Q: The target is an anti-anti-sigma factor from Micromonospora, and the binder is an antibody Fv. How does the starting design sit on it?

Target: MSLSLTCVGSAKLINVSGEIDMSNAHLLTELVACACHSSAPPVITVDLSAVRFFSAHGVSALLEAQHIAVTTGAAFILRDPAPCATYLLATSGVLGDFRLNRGDGHRPRPRSTTVDLVTPARGDSLTSG

Starting design: VH: QVQLVQSGAEVKKPGASVKVSCKASGYTFNDYYINWVRQAPGQGLEWIGVILVAFELPWLDQKFKDRVTITVDKSTSTAYMELSSLRSEDTAVYYCARRLFGRLYFDYWGQGTLVTVSS VL: EIVLTQSPATLSLSPGERATLSCRASESIKVSPSSSLNWFQQKPGQPPKLLIHAVSTLASGVPSRFSGSGSGTDFTLTISSLEPEDFAVYFCQQVDYPYSTFGGGTKVEIK

Here is the predicted structure of the unmutated complex.
């Protein structure tokens, strides 16, 4: 999984690519929580268009991220969820709990930090729930 | 070798400000948070706040929101904590400590910076 | 904000004895990807050193005589047989990112 964050004013775009599973889903939640820290309530958009695999851990991570955003006053939007993500969100009964957005072709000017976060190496001793 | 090297001890008057630096080396600075924690003489540890280095996103304990600013300079791998409107109660050793993004523990600490506030 | 209360404030013991240190939280702590209970050791003039994270996971290089346990609001650090280097102050820490809090500490001193 790769994560990036692009900031344009109060609009924050998190791009997710690759595979979301037990080993990395919590990193998405953590990045959303960090992005909610702002002097003005941000609009958080999570773009799932490049996701190739999406597990139940991804569902839980998105629900927790949404809860954090709501609690802090941020708007939380899913954009262009890939078919694997859409299918699991729908069959889990939670797709309707998210505000969905389709890519409208509008591309904000790049103006901020984009960082690819590397998932933890296999075999790390992790705190797991 | 991972190192967090902090700036030297400071003596300040009430009402002044202090800026403590924490220079990181031996690891990928942008993969980590830098936390700030203080310890008054003979007292426990008090968490002040944190910055997610890669995105320069700070988070402060409510007690410090109006007096503390946490920043980073990625080009020098250095974190800063500035505390304003100093009081005698702010006399403490100030520590920086790193936490890897995605982990919930502080694995390396700086040596500490003694800040003394006296009339 | 979660308040961590450590007891006793001071524990006077001899080398070879078992130390049991308590940390009580004002609210239930559920270990998760966003929440943890950790333990630190601090010796005079030194920064804190991580002993345990996620309630019971030993940090790298920490001797097996240290163990952590607990759930809900009650957590315990145990030192099975005190060595001379174990006489120090011990802090519990709660991380519920982005926030963190520390307990007031327990001083383990030689009797």

A: Every structure and binding effect here is predicted by computation, not measured. Numbering runs sequentially along each chain, without an antibody numbering scheme.

The antibody lies against a target helix running from His26 past His37. Heavy-chain Tyr33, Arg99 and Gly102 and light-chain Tyr97 make polar contacts with the target's Glu30, while heavy-chain Phe55 and Phe101 pack against hydrophobic residues on the helix and neighbouring strands.

Q: Heavy-chain Phe55, in CDR-H2, rests on the target's Leu5, Leu31, Val115 and Leu117. How does Phe55Val compare with the starting design?

A: Its predicted affinity falls short. The pose shifts, and valine keeps the other contacts but loses Leu31. It is probably too short to span both strands and helix.

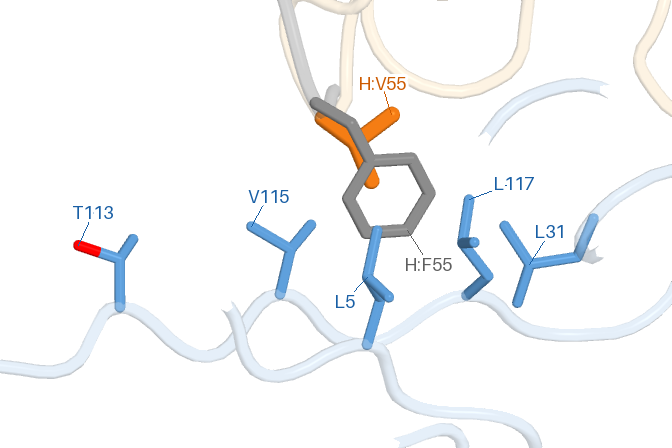
Heavy-chain Phe55Val near target Leu5, Leu31, Val115 and Leu117, with the old side chain gray, the new one orange and the target's residues blue. Here and below, any dashes link polar atoms that lie close in one sampled model; the text goes by what most predictions agree on, which may be fewer bonds.

Q: Heavy-chain Asp31, in CDR-H1, has no steady target contact. Would Asp31Leu outcompete the starting design?

A: Yes, it is predicted to. The pose shifts and the leucine meets the target's Leu126, so replacing an idle charge with a hydrophobic contact may explain the gain. This mutant becomes the parent sequence, on which further substitutions are made.

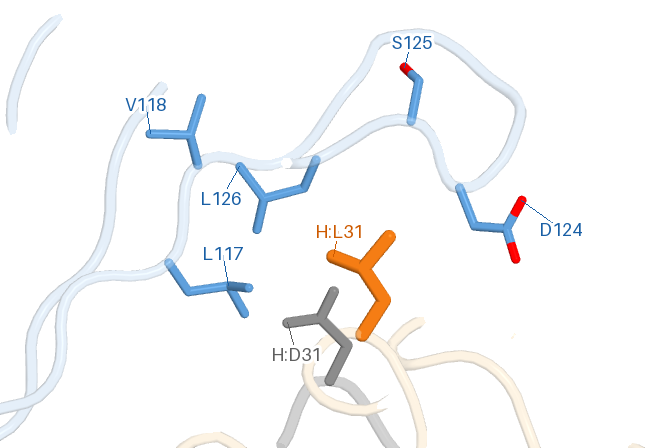
Heavy-chain Asp31Leu near target Leu117, Asp124 and Leu126.

Q: Heavy-chain Gly102, in CDR-H3, hydrogen-bonds to the target's Glu30 through its backbone. Does Gly102Asp bind better?

A: No, far worse in the prediction, with no reliable pose. Aspartate may crowd the helix and bring a negative charge too near Glu30.

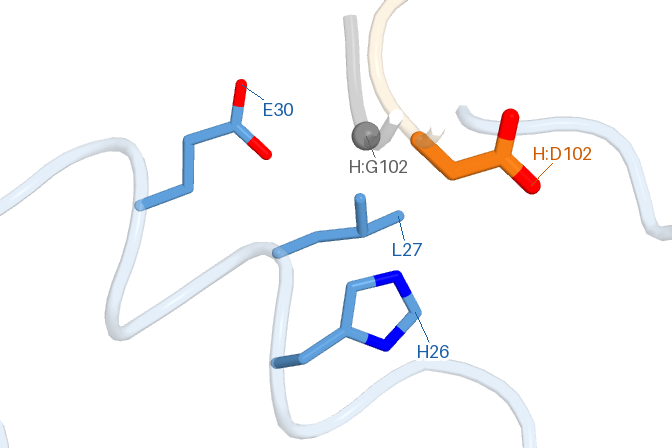
Heavy-chain Gly102Asp overlaid on the parent's pose, near target His26, Leu27 and Glu30.

Q: Heavy-chain Leu57, in CDR-H2, touches the target's Leu5. What is the effect of Leu57Tyr?

A: Unfavourable: modelled binding suffers. The pose shifts, and tyrosine lies against His37 instead. Heavy-chain Tyr33 also loses the target's Cys34, and Phe55 loses its Ser4, suggesting that the larger ring unsettles its neighbours.

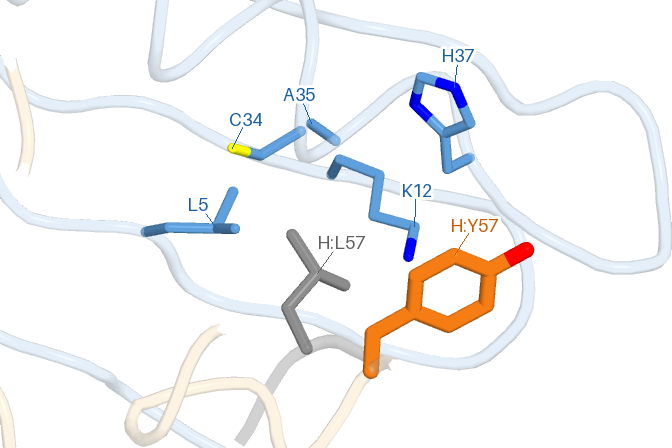
Heavy-chain Leu57Tyr near target Leu5, Cys34 and His37.

Q: Heavy-chain Arg99, in CDR-H3, forms a salt bridge with the target's Glu30. Does Arg99Ile keep, gain or lose binding?

A: It is expected to lose a great deal. Isoleucine makes no lasting target contact and presumably leaves Glu30 enclosed without a balancing charge.

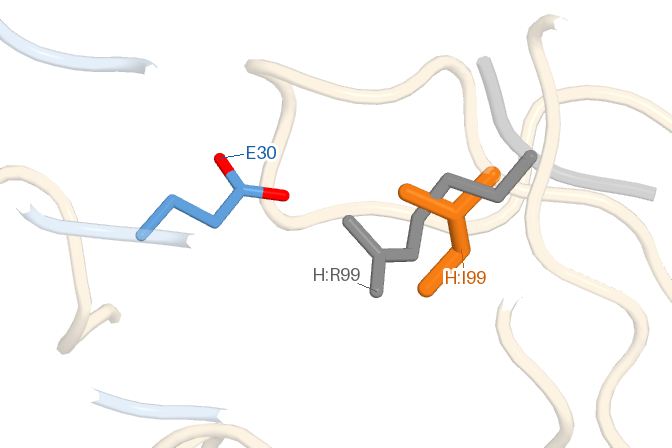
Heavy-chain Arg99Ile near target Glu30.

Q: Heavy-chain Tyr33, in CDR-H1, hydrogen-bonds to the target's Glu30 and touches Cys34. Is Tyr33Phe a better binder than the parent sequence?

A: No, it is predicted to be poorer. The ring packs against both residues, but without the hydroxyl the hydrogen bond is gone. A new backbone bond from heavy-chain Gly102 to the target's His26 apparently does not compensate.

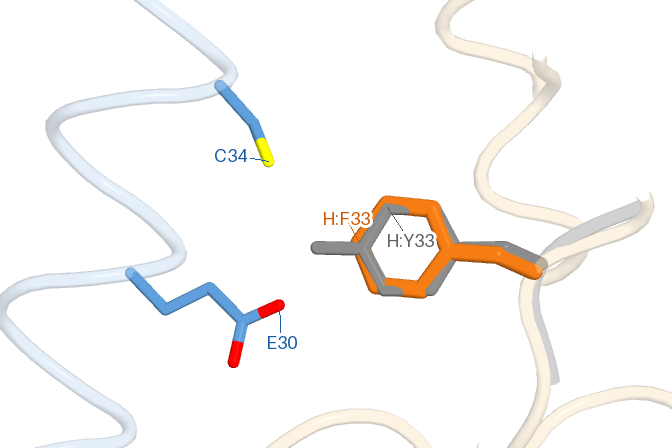
Heavy-chain Tyr33Phe near target Glu30 and Cys34.

Q: Heavy-chain Phe101, in CDR-H3, nestles among the target's Leu3, Leu27, Glu30, Leu31 and Leu117. How does Phe101His compare?

A: It falls far short in predicted affinity, and its placement becomes uncertain. A smaller, more polar ring probably suits this leucine-rich patch poorly.

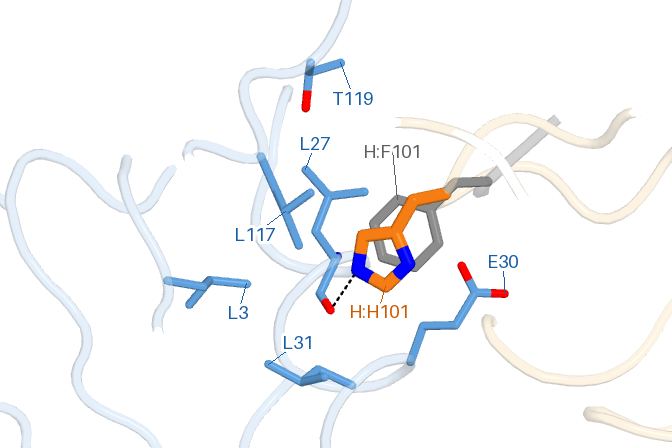
Heavy-chain Phe101His near target Leu3, Leu27, Leu31 and Leu117.

Q: Heavy-chain Leu52, in CDR-H2, only grazes the target's Leu31. Would Leu52Arg outcompete the parent sequence?

A: No, it is predicted to lose badly, and no dependable pose emerges. Even a position with little contact may lack room for a long, charged side chain beside hydrophobic surface.

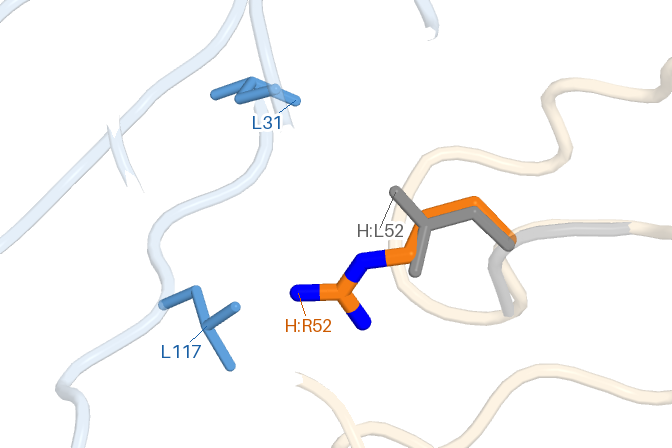
Heavy-chain Leu52Arg overlaid on the parent's pose, near target Leu31 and Leu117.

Q: Heavy-chain Leu104, in CDR-H3, makes no consistent contact with the target. Does Leu104Arg bind better?

A: Yes, better by prediction, and it joins Asp31Leu in the parent sequence. Arginine makes no steady contact either, so the contacts do not explain the gain.

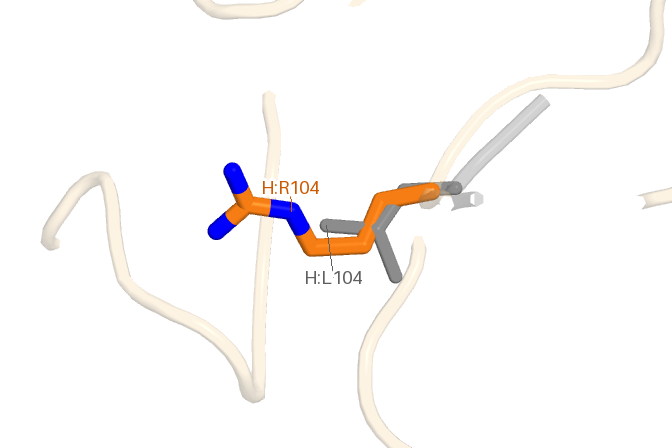
Heavy-chain Leu104Arg, with no target residue close enough to be drawn.

Q: Heavy-chain Gly102 still makes its backbone bond to the target's Glu30. What is the effect of Gly102Leu?

A: Strongly unfavourable: computed binding suffers, and the pose cannot be settled. Since aspartate and leucine both fare so badly, charge alone is an unlikely explanation. The loop probably needs glycine's small size or backbone freedom.

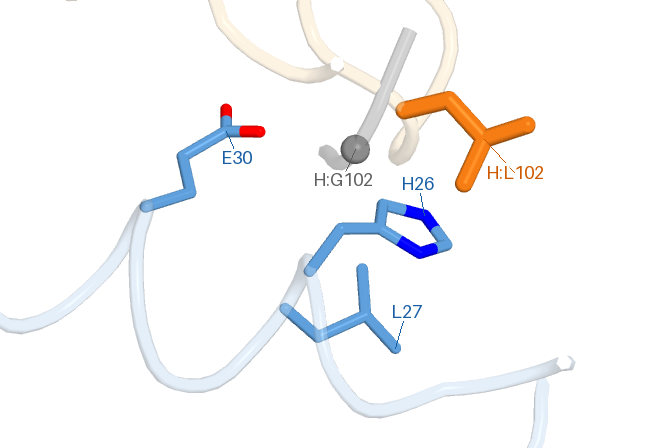
Heavy-chain Gly102Leu overlaid on the parent's pose, near target His26, Leu27 and Glu30.

Q: Heavy-chain Phe55 now lies against the target's Leu5, Leu31 and Val115. Does Phe55Tyr keep, gain or lose binding?

A: It is expected to lose binding. Yet tyrosine keeps that packing, adds Leu117 and hydrogen-bonds to the backbone of Leu5, Val115 and Leu117. Elsewhere, contacts with the target's Cys34 and His37 are reshuffled: heavy-chain Leu52, Leu57 and Pro58 gain some, while heavy-chain Tyr33 and Trp59 and light-chain Pro98 lose some.

Burying the hydroxyl may cost more than its bonds return. With valine also weaker in the predictions, the site seems to prefer a large, nonpolar ring.

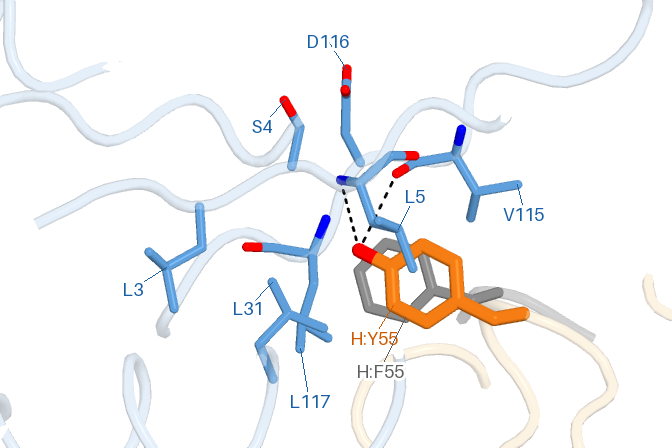
Heavy-chain Phe55Tyr near target Leu5, Leu31, Val115 and Leu117.

Q: Heavy-chain Arg99 remains paired with the target's Glu30. Is Arg99Gln a better binder?

A: No, it is modelled as poorer. The salt bridge disappears, glutamine finds no steady contact and the pose shifts. Heavy-chain Leu52 picks up the target's Cys34 as Tyr33 loses it, and heavy-chain Trp59 and light-chain Pro98 lose contacts with His37. Both replacements for arginine remove the positive charge, so polarity alone seems insufficient.

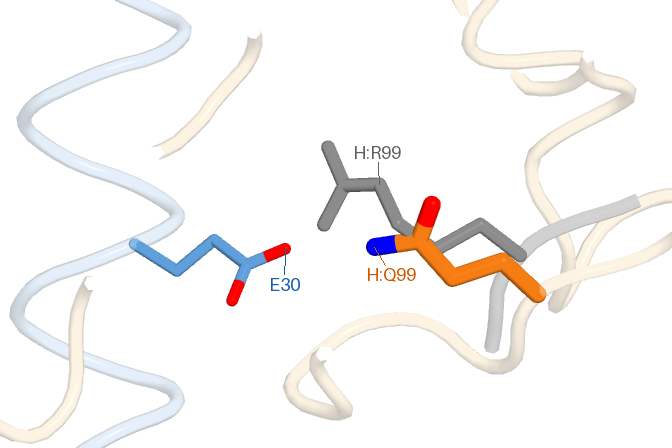
Heavy-chain Arg99Gln near target Glu30.

Q: Light-chain Pro98, in CDR-L3, sits against the target's His37. How does Pro98Ala compare with the parent sequence?

A: It outperforms it in predicted affinity and is carried forward. Alanine merely brushes the target's Cys34, and the pose shifts. Heavy-chain Trp59 loses its hydrogen bond to the His37 backbone, and light-chain Tyr99 loses its packing on His37.

Meanwhile, heavy-chain Leu52, Ala54 and Phe55 gain contacts with the target's Cys34, Val115 and Leu3, respectively. Removing the rigid proline may let CDR-H2 settle more snugly.

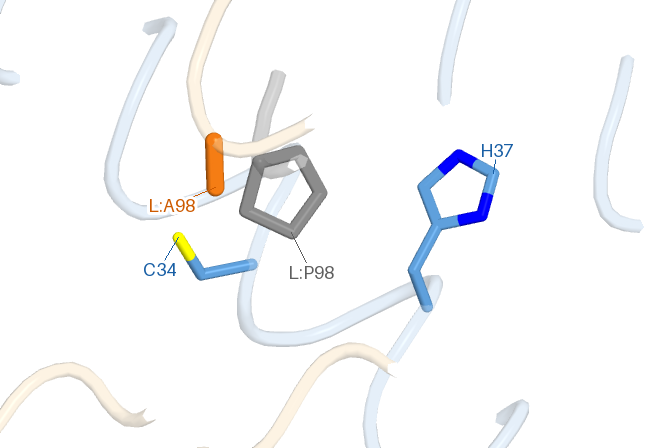
Light-chain Pro98Ala near target Cys34 and His37.

Q: Heavy-chain Tyr108, at the end of CDR-H3, has no stable target contact. Would Tyr108Gln outcompete the parent sequence?

A: Probably not; the predictions are evenly matched, and tyrosine stays. Glutamine also stays clear of the target, which fits a position outside the interface, although heavy-chain Ala54 loses the target's Val115.

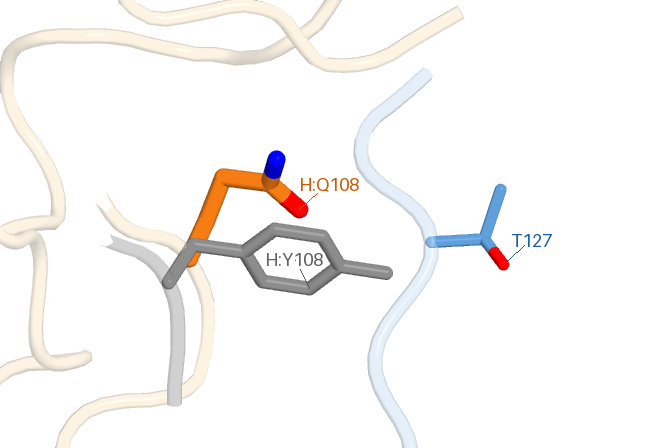
Heavy-chain Tyr108Gln near target Thr127.

Q: Which design comes out best overall?

A: The one combining heavy-chain Asp31Leu and Leu104Arg with light-chain Pro98Ala. It is predicted to bind far better than the starting design, with a confidently modelled interface. None of the substituted residues makes a steady contact in that final model, so their benefit may be indirect.

Final design: VH: QVQLVQSGAEVKKPGASVKVSCKASGYTFNLYYINWVRQAPGQGLEWIGVILVAFELPWLDQKFKDRVTITVDKSTSTAYMELSSLRSEDTAVYYCARRLFGRRYFDYWGQGTLVTVSS VL: EIVLTQSPATLSLSPGERATLSCRASESIKVSPSSSLNWFQQKPGQPPKLLIHAVSTLASGVPSRFSGSGSGTDFTLTISSLEPEDFAVYFCQQVDYAYSTFGGGTKVEIK

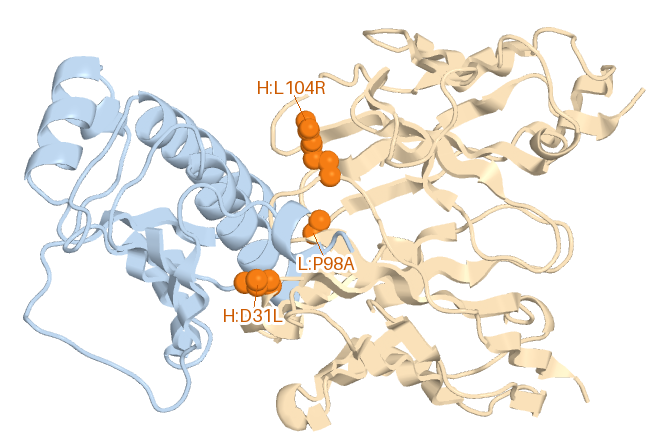
The whole final complex, with the target pale blue, the binder pale orange and the side chains that differ from the start as orange spheres.

Q: What does this target want from a binder?

A: The predictions favor surrounding the target's Glu30 with a positive charge from heavy-chain Arg99, a hydroxyl from Tyr33 and the backbone of Gly102. They favor phenylalanine at heavy-chain 55 and 101 against the target's hydrophobic patch, with leucine at 52 and 57 beside Cys34. Heavy-chain Trp59 and light-chain Pro33 and Tyr97 also line the helix, though they go untested.

Around this core, they favor leucine at heavy-chain 31, arginine at heavy-chain 104 and alanine at light-chain 98. They disfavor removing Glu30's partners, adding a side chain at heavy-chain 102, shrinking either phenylalanine or making it more polar, and putting arginine at heavy-chain 52 or tyrosine at 57.